User: How can a small protein hold a site where exposed greasy side chains lie among charged ones? The target is a nucleotidyltransferase domain-containing protein from Chloroflexota, and the binder has 75 residues.

Target sequence: MWHVSHVILRGKGQVEARTDIAHLTAQERQALRAFVRELQRQFDGRVLSVLLFGSYARGEAQPDSDVDVAVIVDRDDLETRKAIRYLAVETWLEYGLYLSTRVWSQARWRRLEVLQTGLYRNLRREGIELLSPSPAMRD

Starting binder: SLDELIKEMPELYAREKNDIEAFSKIVDLVFDFLESNPSSSSKAKKILAELLKAFKKDFKVDFKDFGGLIKSQSQ

Computed backbone of the complex, before any changes:
Amino acid sequence: MWHVSHVILRGKGQVEARTDIAHLTAQERQALRAFVRELQRQFDGRVLSVLLFGSYARGEAQPDSDVDVAVIVDRDDLETRKAIRYLAVETWLEYGLYLSTRVWSQARWRRLEVLQTGLYRNLRREGIELLSPSPAMRD
Amino acid sequence: SLDELIKEMPELYAREKNDIEAFSKIVDLVFDFLESNPSSSSKAKKILAELLKAFKKDFKVDFKDFGGLIKSQSQ
């Protein structure tokens, strides 16, 4: 039985991740799926992971809580960070959901892992993977 | 503050040479504000979203255009 088919896309050191967002409202789910779909379309495989975390992932969100999203990419140069920010704006204006985005390179993500930062541990404990499985996983 | 942010947005527009660059700077200002003020009220977020919609409409900006603009500015 496979739990998380997109774990393979994260490279070596496969990690099981939560994927269920049924506790969110229909509008919230629609916004997040649209954001991820556009990320995948515009970055052509450069997006390695998209993690929902914070109060929305824990099911503890309050009306003013931010929707915390981490986007793991191959490179987090300025051009990439700005492009992802603009996709978050598109989602916000279409769906009314402000996404508090963080963009990290794979190298930076590995550094956070090595250092065992509190943020890394929180993301591993509570993070929900939003990225769809690759076509290769369908075999 | 939110009031200071709203006042600054038209001033940014007046300084920029084209609408795409102006809108790009306004987006960055809004996001920098929200990142510095986590859990801003839903009312504040709604006001900022409506302002961004108004500027996007006035500028006639397609978000695909930002990829090209960002590349040309990063050189």

Advisor: It has to cover nonpolar surface without leaving charges stranded. A target helix presents Tyr86, Val89, Trp92 and Leu93 between Arg85 and Glu90, and a nearby loop carries Asp64 and Asp66. All structures and binding effects here are a model's predictions, not measurements.

User: Estimate how Val27Ala with Ile70Thr affects binding. The binder's Val27 rests on target Arg85, Tyr86 and Val89, and Ile70 on target Lys82 and Tyr86.

Advisor: It likely impairs binding severely. Ala27 only grazes Tyr86 and Val89, and Thr70 finds no lasting partner. Both substitutions remove nonpolar bulk, probably uncovering Tyr86.

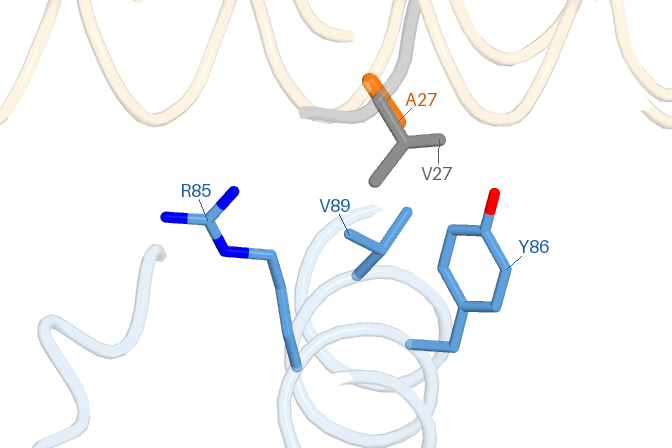
Val27Ala beside target Arg85, Tyr86 and Val89, with the old side chain gray, the new one orange and target residues blue. Throughout, dashed lines are the polar contacts of just the one model drawn; some don't hold up in repeat predictions, and the text doesn't count them.

User: Do Pro38Thr and Ser39Gly loosen the hold? In this binder loop, Pro38 brushes target Asp66 and the Ser39 backbone hydrogen-bonds to it.

Advisor: Yes, the predicted hold is far weaker, and the model cannot place the variant reliably. Losing proline and gaining glycine may leave the loop too flexible.

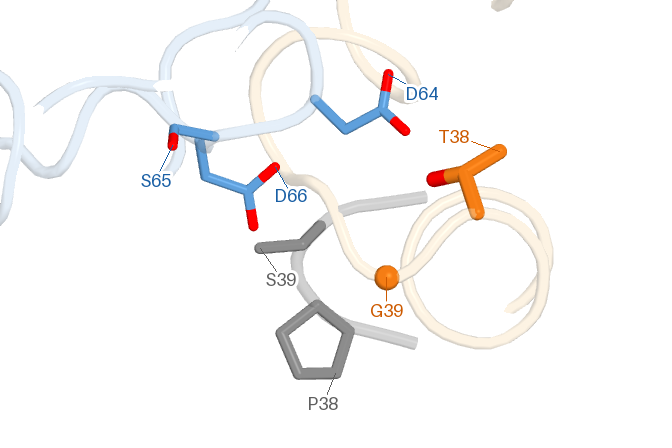
Ser39Gly and Pro38Thr, overlaid on the earlier pose, near target Asp64, Ser65 and Asp66.

User: Is binding preserved, improved or reduced after Asp32Glu and Leu52Met? The binder's Asp32 forms a salt bridge with target Arg85, and Leu52 lies against target Trp92 and Leu93.

Advisor: Greatly reduced, by prediction. Met52 keeps those neighbors and adds Val89, but Glu32 loses the bridge, and binder Val27 and Phe31 shed some packing. The longer side chains may disturb a close fit.

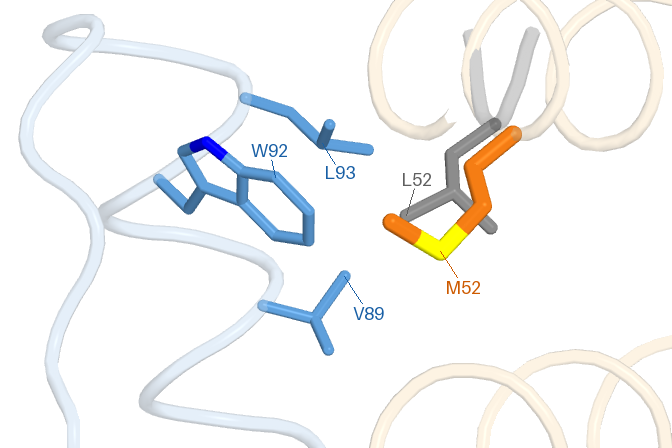
Leu52Met beside target Val89, Trp92 and Leu93.

User: Estimate the effect of Ser24Val with Asp28Trp. The binder's Ser24 hydrogen-bonds to target Tyr86, and Asp28 pairs with target Lys82 and Arg85.

Advisor: Binding likely suffers badly, and no dependable arrangement emerges. Valine has no hydroxyl, and tryptophan puts uncharged bulk against positive residues, so either could be responsible.

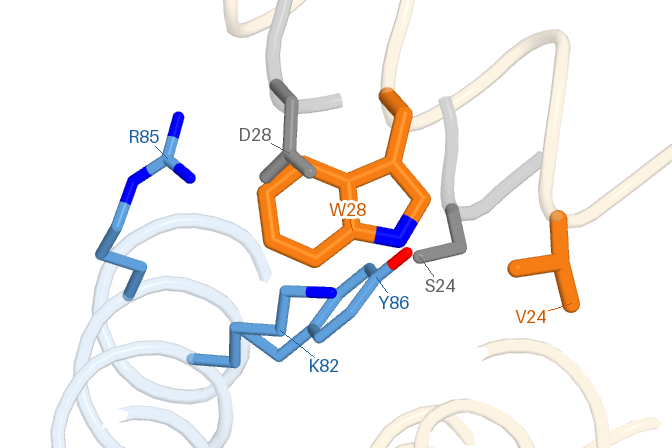
Asp28Trp and Ser24Val near target Lys82, Arg85 and Tyr86.

User: Do Phe31Ser and Glu35Lys weaken the grip? The binder's Phe31 touches target Arg85, Ala88, Val89, Trp92 and Tyr98, while Glu35 bridges to Arg85.

Advisor: Yes, the computed grip is much weaker, with the binder's position uncertain. Serine presumably leaves a nonpolar patch bare, while lysine would repel Arg85.

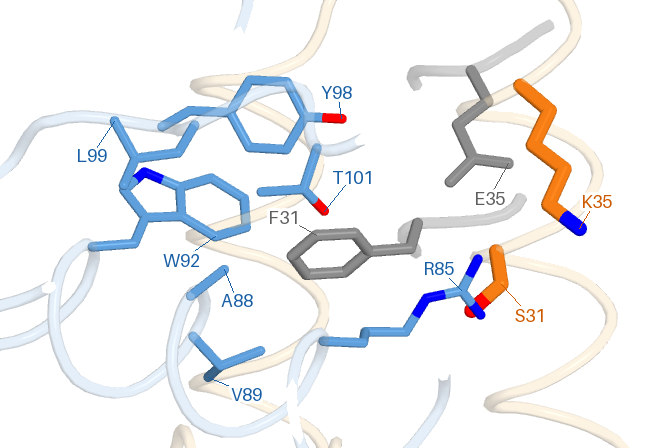
Phe31Ser and Glu35Lys, overlaid on the earlier pose, near target Arg85, Val89, Trp92 and Tyr98.

User: What becomes of binding after Pro10Phe and Lys53Arg? The binder's Pro10 has no regular target contact, and Lys53 leans on target Leu93.

Advisor: It is predicted to improve, and this variant becomes the working design. Arg53 still leans on Leu93 and also hydrogen-bonds to its backbone, plausibly an extra anchor. Phe10 stays off the interface but could help the fold, so the credit is unresolved.

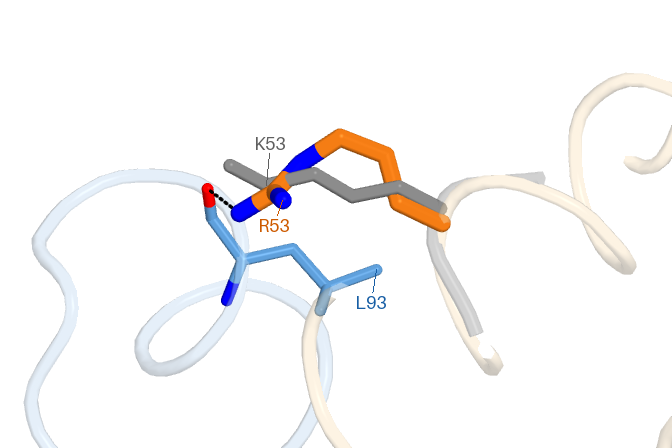
Lys53Arg beside target Leu93.

User: Estimate the effect of Leu34Ala with Phe63Ile. The binder's Leu34 covers target Trp92 and Tyr98, and Phe63 covers target Val89, Glu90 and Leu93.

Advisor: They likely impair binding heavily, leaving no trustworthy placement. Alanine is probably too short to reach the aromatic rings, and isoleucine lacks phenylalanine's flat face.

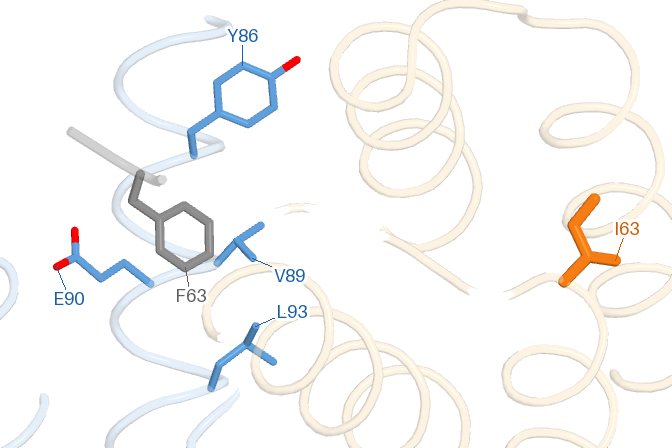
Phe63Ile, overlaid on the earlier pose, near target Tyr86, Val89, Glu90 and Leu93.

User: Does Phe63Tyr alone, at that same patch, reduce the hold?

Advisor: No, the predicted hold is about the same, and Phe63 stays. Tyr63 shifts to target Leu87 and Glu90, while binder Lys56 gains a salt bridge to Glu90, perhaps offsetting the lost packing.

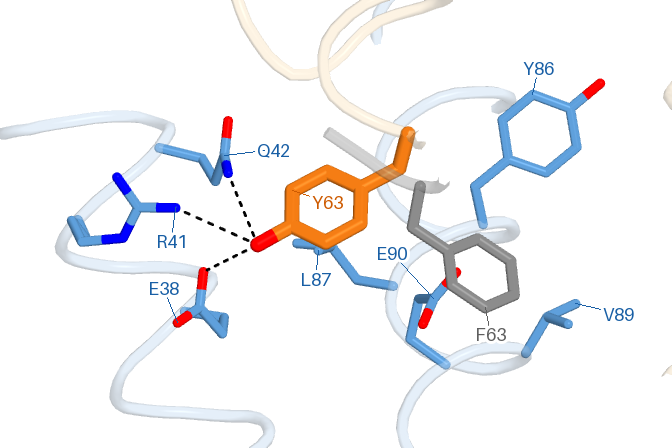
Phe63Tyr near target Leu87, Val89 and Glu90.

User: How does binding fare with Phe31Ser and Lys45Asp? The binder's Phe31 sits on the patch around target Val89. Lys45 bridges to target Asp66, hydrogen-bonds to the backbone of target Asp64 and lies along Tyr98.

Advisor: It is sharply reduced in the prediction, with no convincing docked structure. Besides the lost ring, an aspartate would face an acidic loop, where repulsion is plausible.

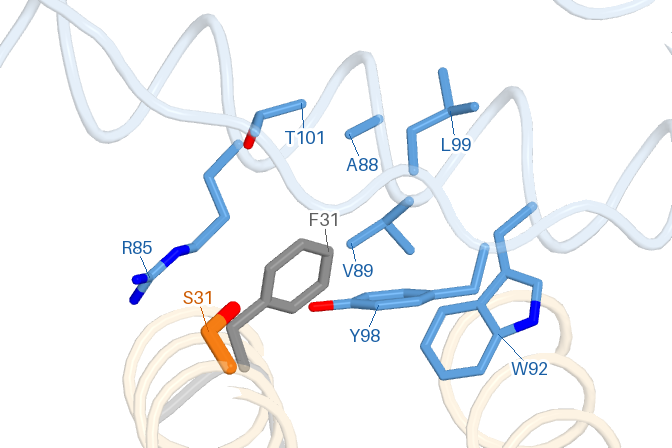
Phe31Ser, overlaid on the earlier pose, near target Arg85, Val89, Trp92 and Tyr98.

User: Estimate the effect of Val27Ile with Ser39Asp. The binder's Val27 meets target Arg85, Tyr86 and Val89, and Ser39 bonds through its backbone to target Asp66.

Advisor: They likely maintain binding, and neither is carried forward. Ile27 has the same partners as valine. Asp39 keeps the backbone bond and adds one to Asp66's backbone, but the proximity of like charges may cancel any benefit.

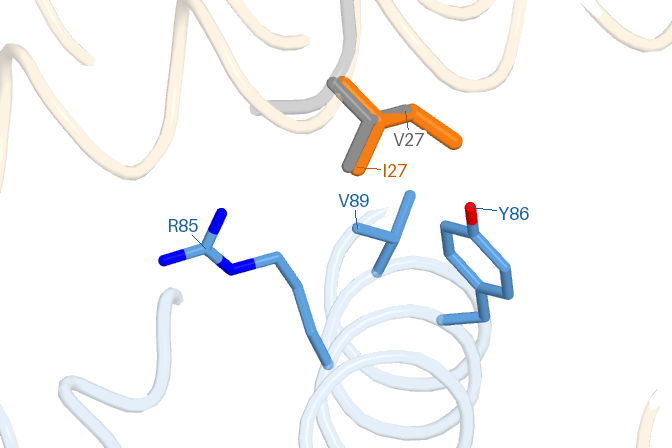
Val27Ile beside target Arg85, Tyr86 and Val89.

User: Do Phe31Leu and Lys64Asp loosen the hold? The binder's Phe31 spans target residues from Arg85 to Tyr98, whereas its Lys64 has no persistent partner.

Advisor: No, the predicted hold becomes firmer, and both enter the working design. Leu31 touches just Arg85 and Val89, and binder Asp28 trades its Arg85 bridge for hydrogen bonding and packing with target Tyr86. Leucine may let the helix settle differently, though the binder's new Asp64, still without a partner, could contribute.

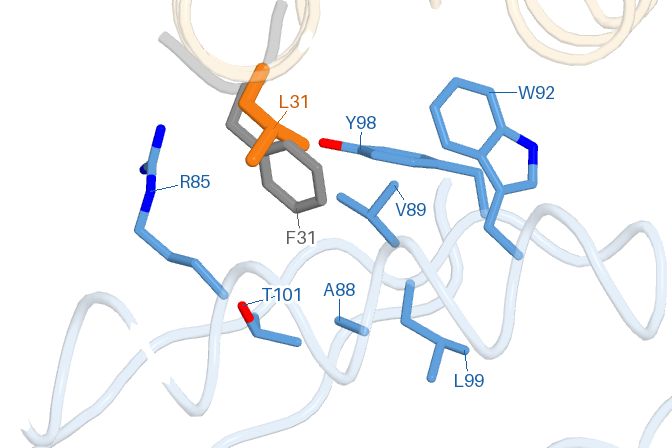
Phe31Leu near target Arg85, Val89, Trp92 and Tyr98.

User: Is binding preserved, improved or reduced when Leu31Val shortens that side chain on target Arg85 and Val89?

Advisor: Preserved, by prediction, and Leu31 stays. Val31 reaches only Arg85, but binder Asp28 regains its bridge there and Phe63 meets target Tyr86, which may compensate.

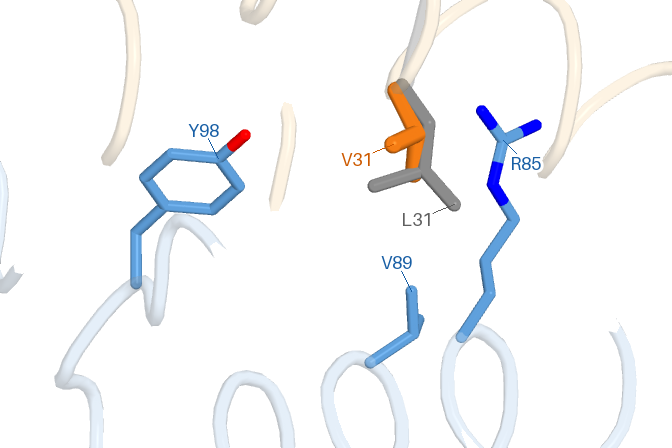
Leu31Val near target Arg85, Val89 and Tyr98.

User: Estimate the effect of Leu31Gln, again replacing the leucine against target Arg85 and Val89.

Advisor: It likely impairs binding greatly, although Gln31 touches both and hydrogen-bonds to the Arg85 backbone. That bond probably cannot repay the cost of taking an amide out of water. With phenylalanine, leucine and valine all tolerated, nonpolar character seems to matter more than exact size.

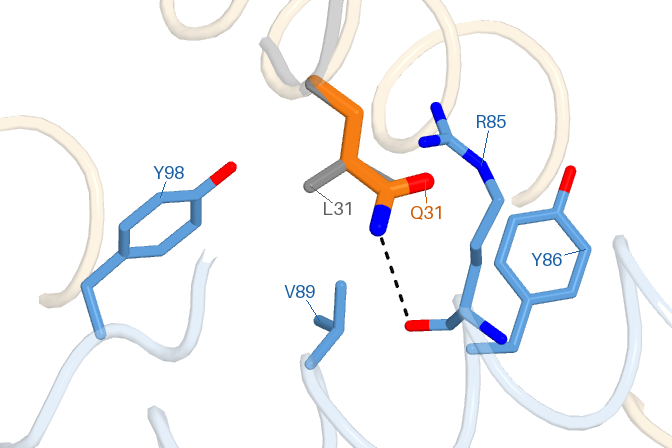
Leu31Gln near target Arg85, Tyr86, Val89 and Tyr98.

User: Does Lys45Ala weaken the grip? This binder lysine engages target Asp64, Asp66 and Tyr98.

Advisor: Yes, the modelled grip is far weaker. Ala45 loses those partners and merely skims target Trp92. Lysine apparently suits the spot because its carbon chain covers Tyr98 while its positive tip reaches the acidic loop.

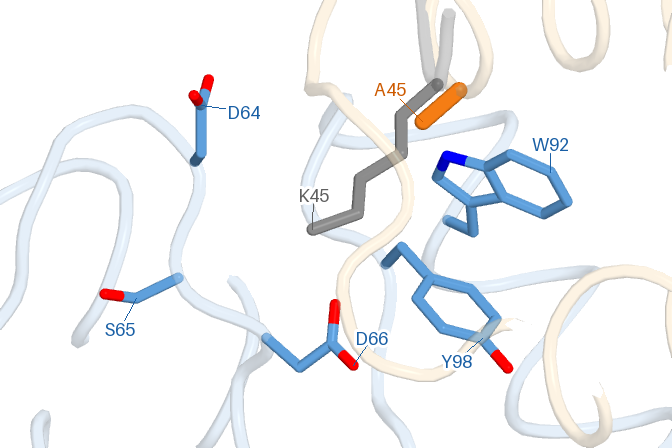
Lys45Ala near target Asp64, Asp66, Trp92 and Tyr98.

User: What happens to binding after Glu35Asp, which shortens a binder acid paired with target Arg85?

Advisor: It is expected to be preserved, and Glu35 stays. Asp35 keeps the salt bridge, while binder Asp32 loses its own and Leu31 picks up target Tyr86. Either acid seems able to serve here.

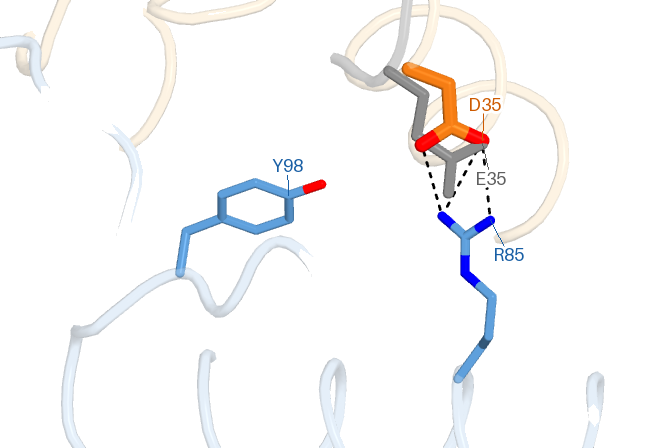
Glu35Asp near target Arg85 and Tyr98.

User: Estimate the effect of Asp62Thr. The binder's Asp62 sits close to target Glu90.

Advisor: It likely improves binding and joins the working design. Thr62 has no steady partner, so relief of charge repulsion is a reasonable explanation. Nearby contacts also rearrange: binder Phe63 leaves target Leu93 for Tyr86, and binder Asp65 bridges to target Arg41, despite approaching Glu38.

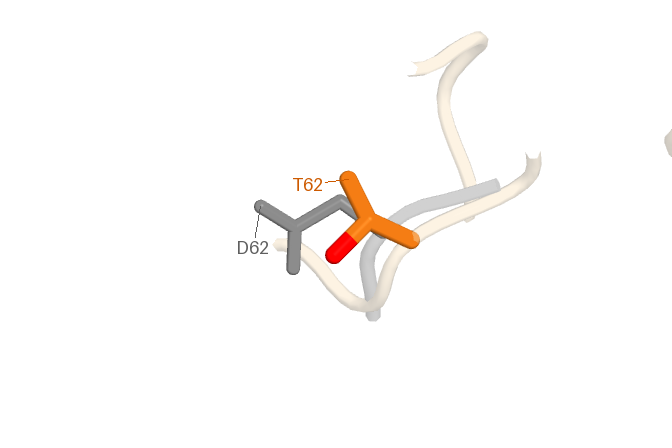
Asp62Thr, with no target residue close enough to be drawn.

User: Do Leu48Tyr and Phe66Ile reduce the hold? The binder's Leu48 rests on target Trp92. Its Phe66 now nestles against target Gln42 and Phe43, with a backbone hydrogen bond to Gln42.

Advisor: Yes, the predicted hold is reduced, so neither is kept. Tyr48 still meets Trp92, but Ile66 moves to target Tyr86. The bridge to Arg41 and binder Ser39's bond to target Asp66 disappear, and contacts gained elsewhere apparently fail to compensate.

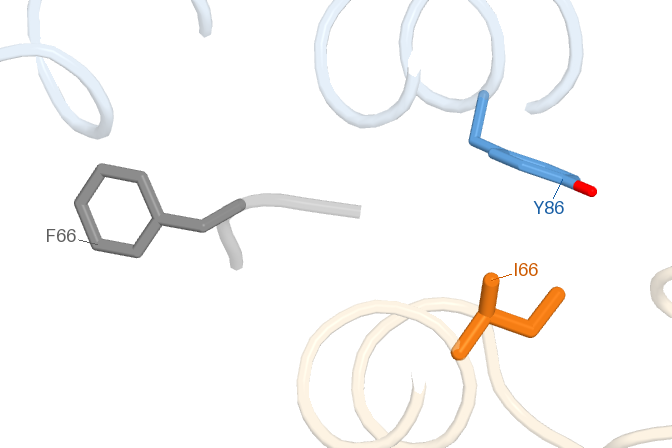
Phe66Ile near target Tyr86, with the old binder overlaid on the new pose.

User: Which design comes out best overall?

Advisor: The one carrying Pro10Phe, Phe31Leu, Lys53Arg, Asp62Thr and Lys64Asp. It is predicted to bind far better than the start, with a confidently modelled interface.

Final binder: SLDELIKEMFELYAREKNDIEAFSKIVDLVLDFLESNPSSSSKAKKILAELLRAFKKDFKVTFDDFGGLIKSQSQ

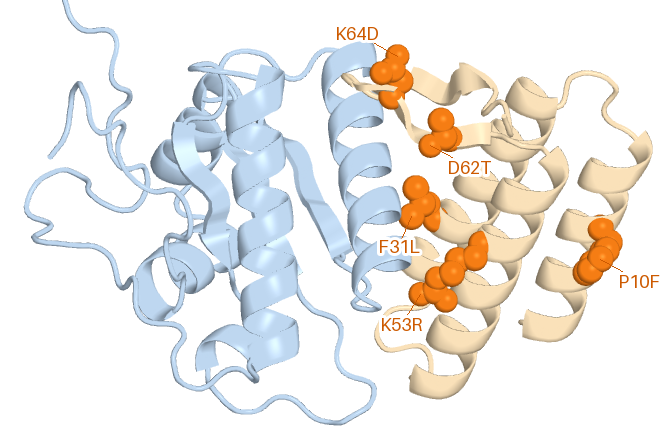
The final complex, target pale blue and binder pale orange, with side chains that differ from the start as orange spheres.

User: What does this target want from a binder?

Advisor: The predictions favor nonpolar cover for target Tyr86, Val89, Trp92 and Leu93, supplied by binder positions 27, 30, 31, 34, 48, 49, 52 and 63. Valine or isoleucine suits 27, leucine or valine suits 31, and an aromatic ring suits 63.

Around that core, they favor binder Lys45 against the acidic loop, acids at 32 and 35 facing target Arg85, and a neutral residue at 62 near target Glu90. Hydrogen bonds from binder Ser24 and Asp28 to Tyr86, Arg53 on Leu93, and Phe66 against target Phe43 complete the best design, though none is tested alone.

The clearest things to avoid are a polar side chain at 31, loss of the lysine at 45, and an acid at 62. Paired substitutions also caution, less decisively, against shrinking 27 or 34, lengthening 32 or 52, and loosening the loop at 38 and 39.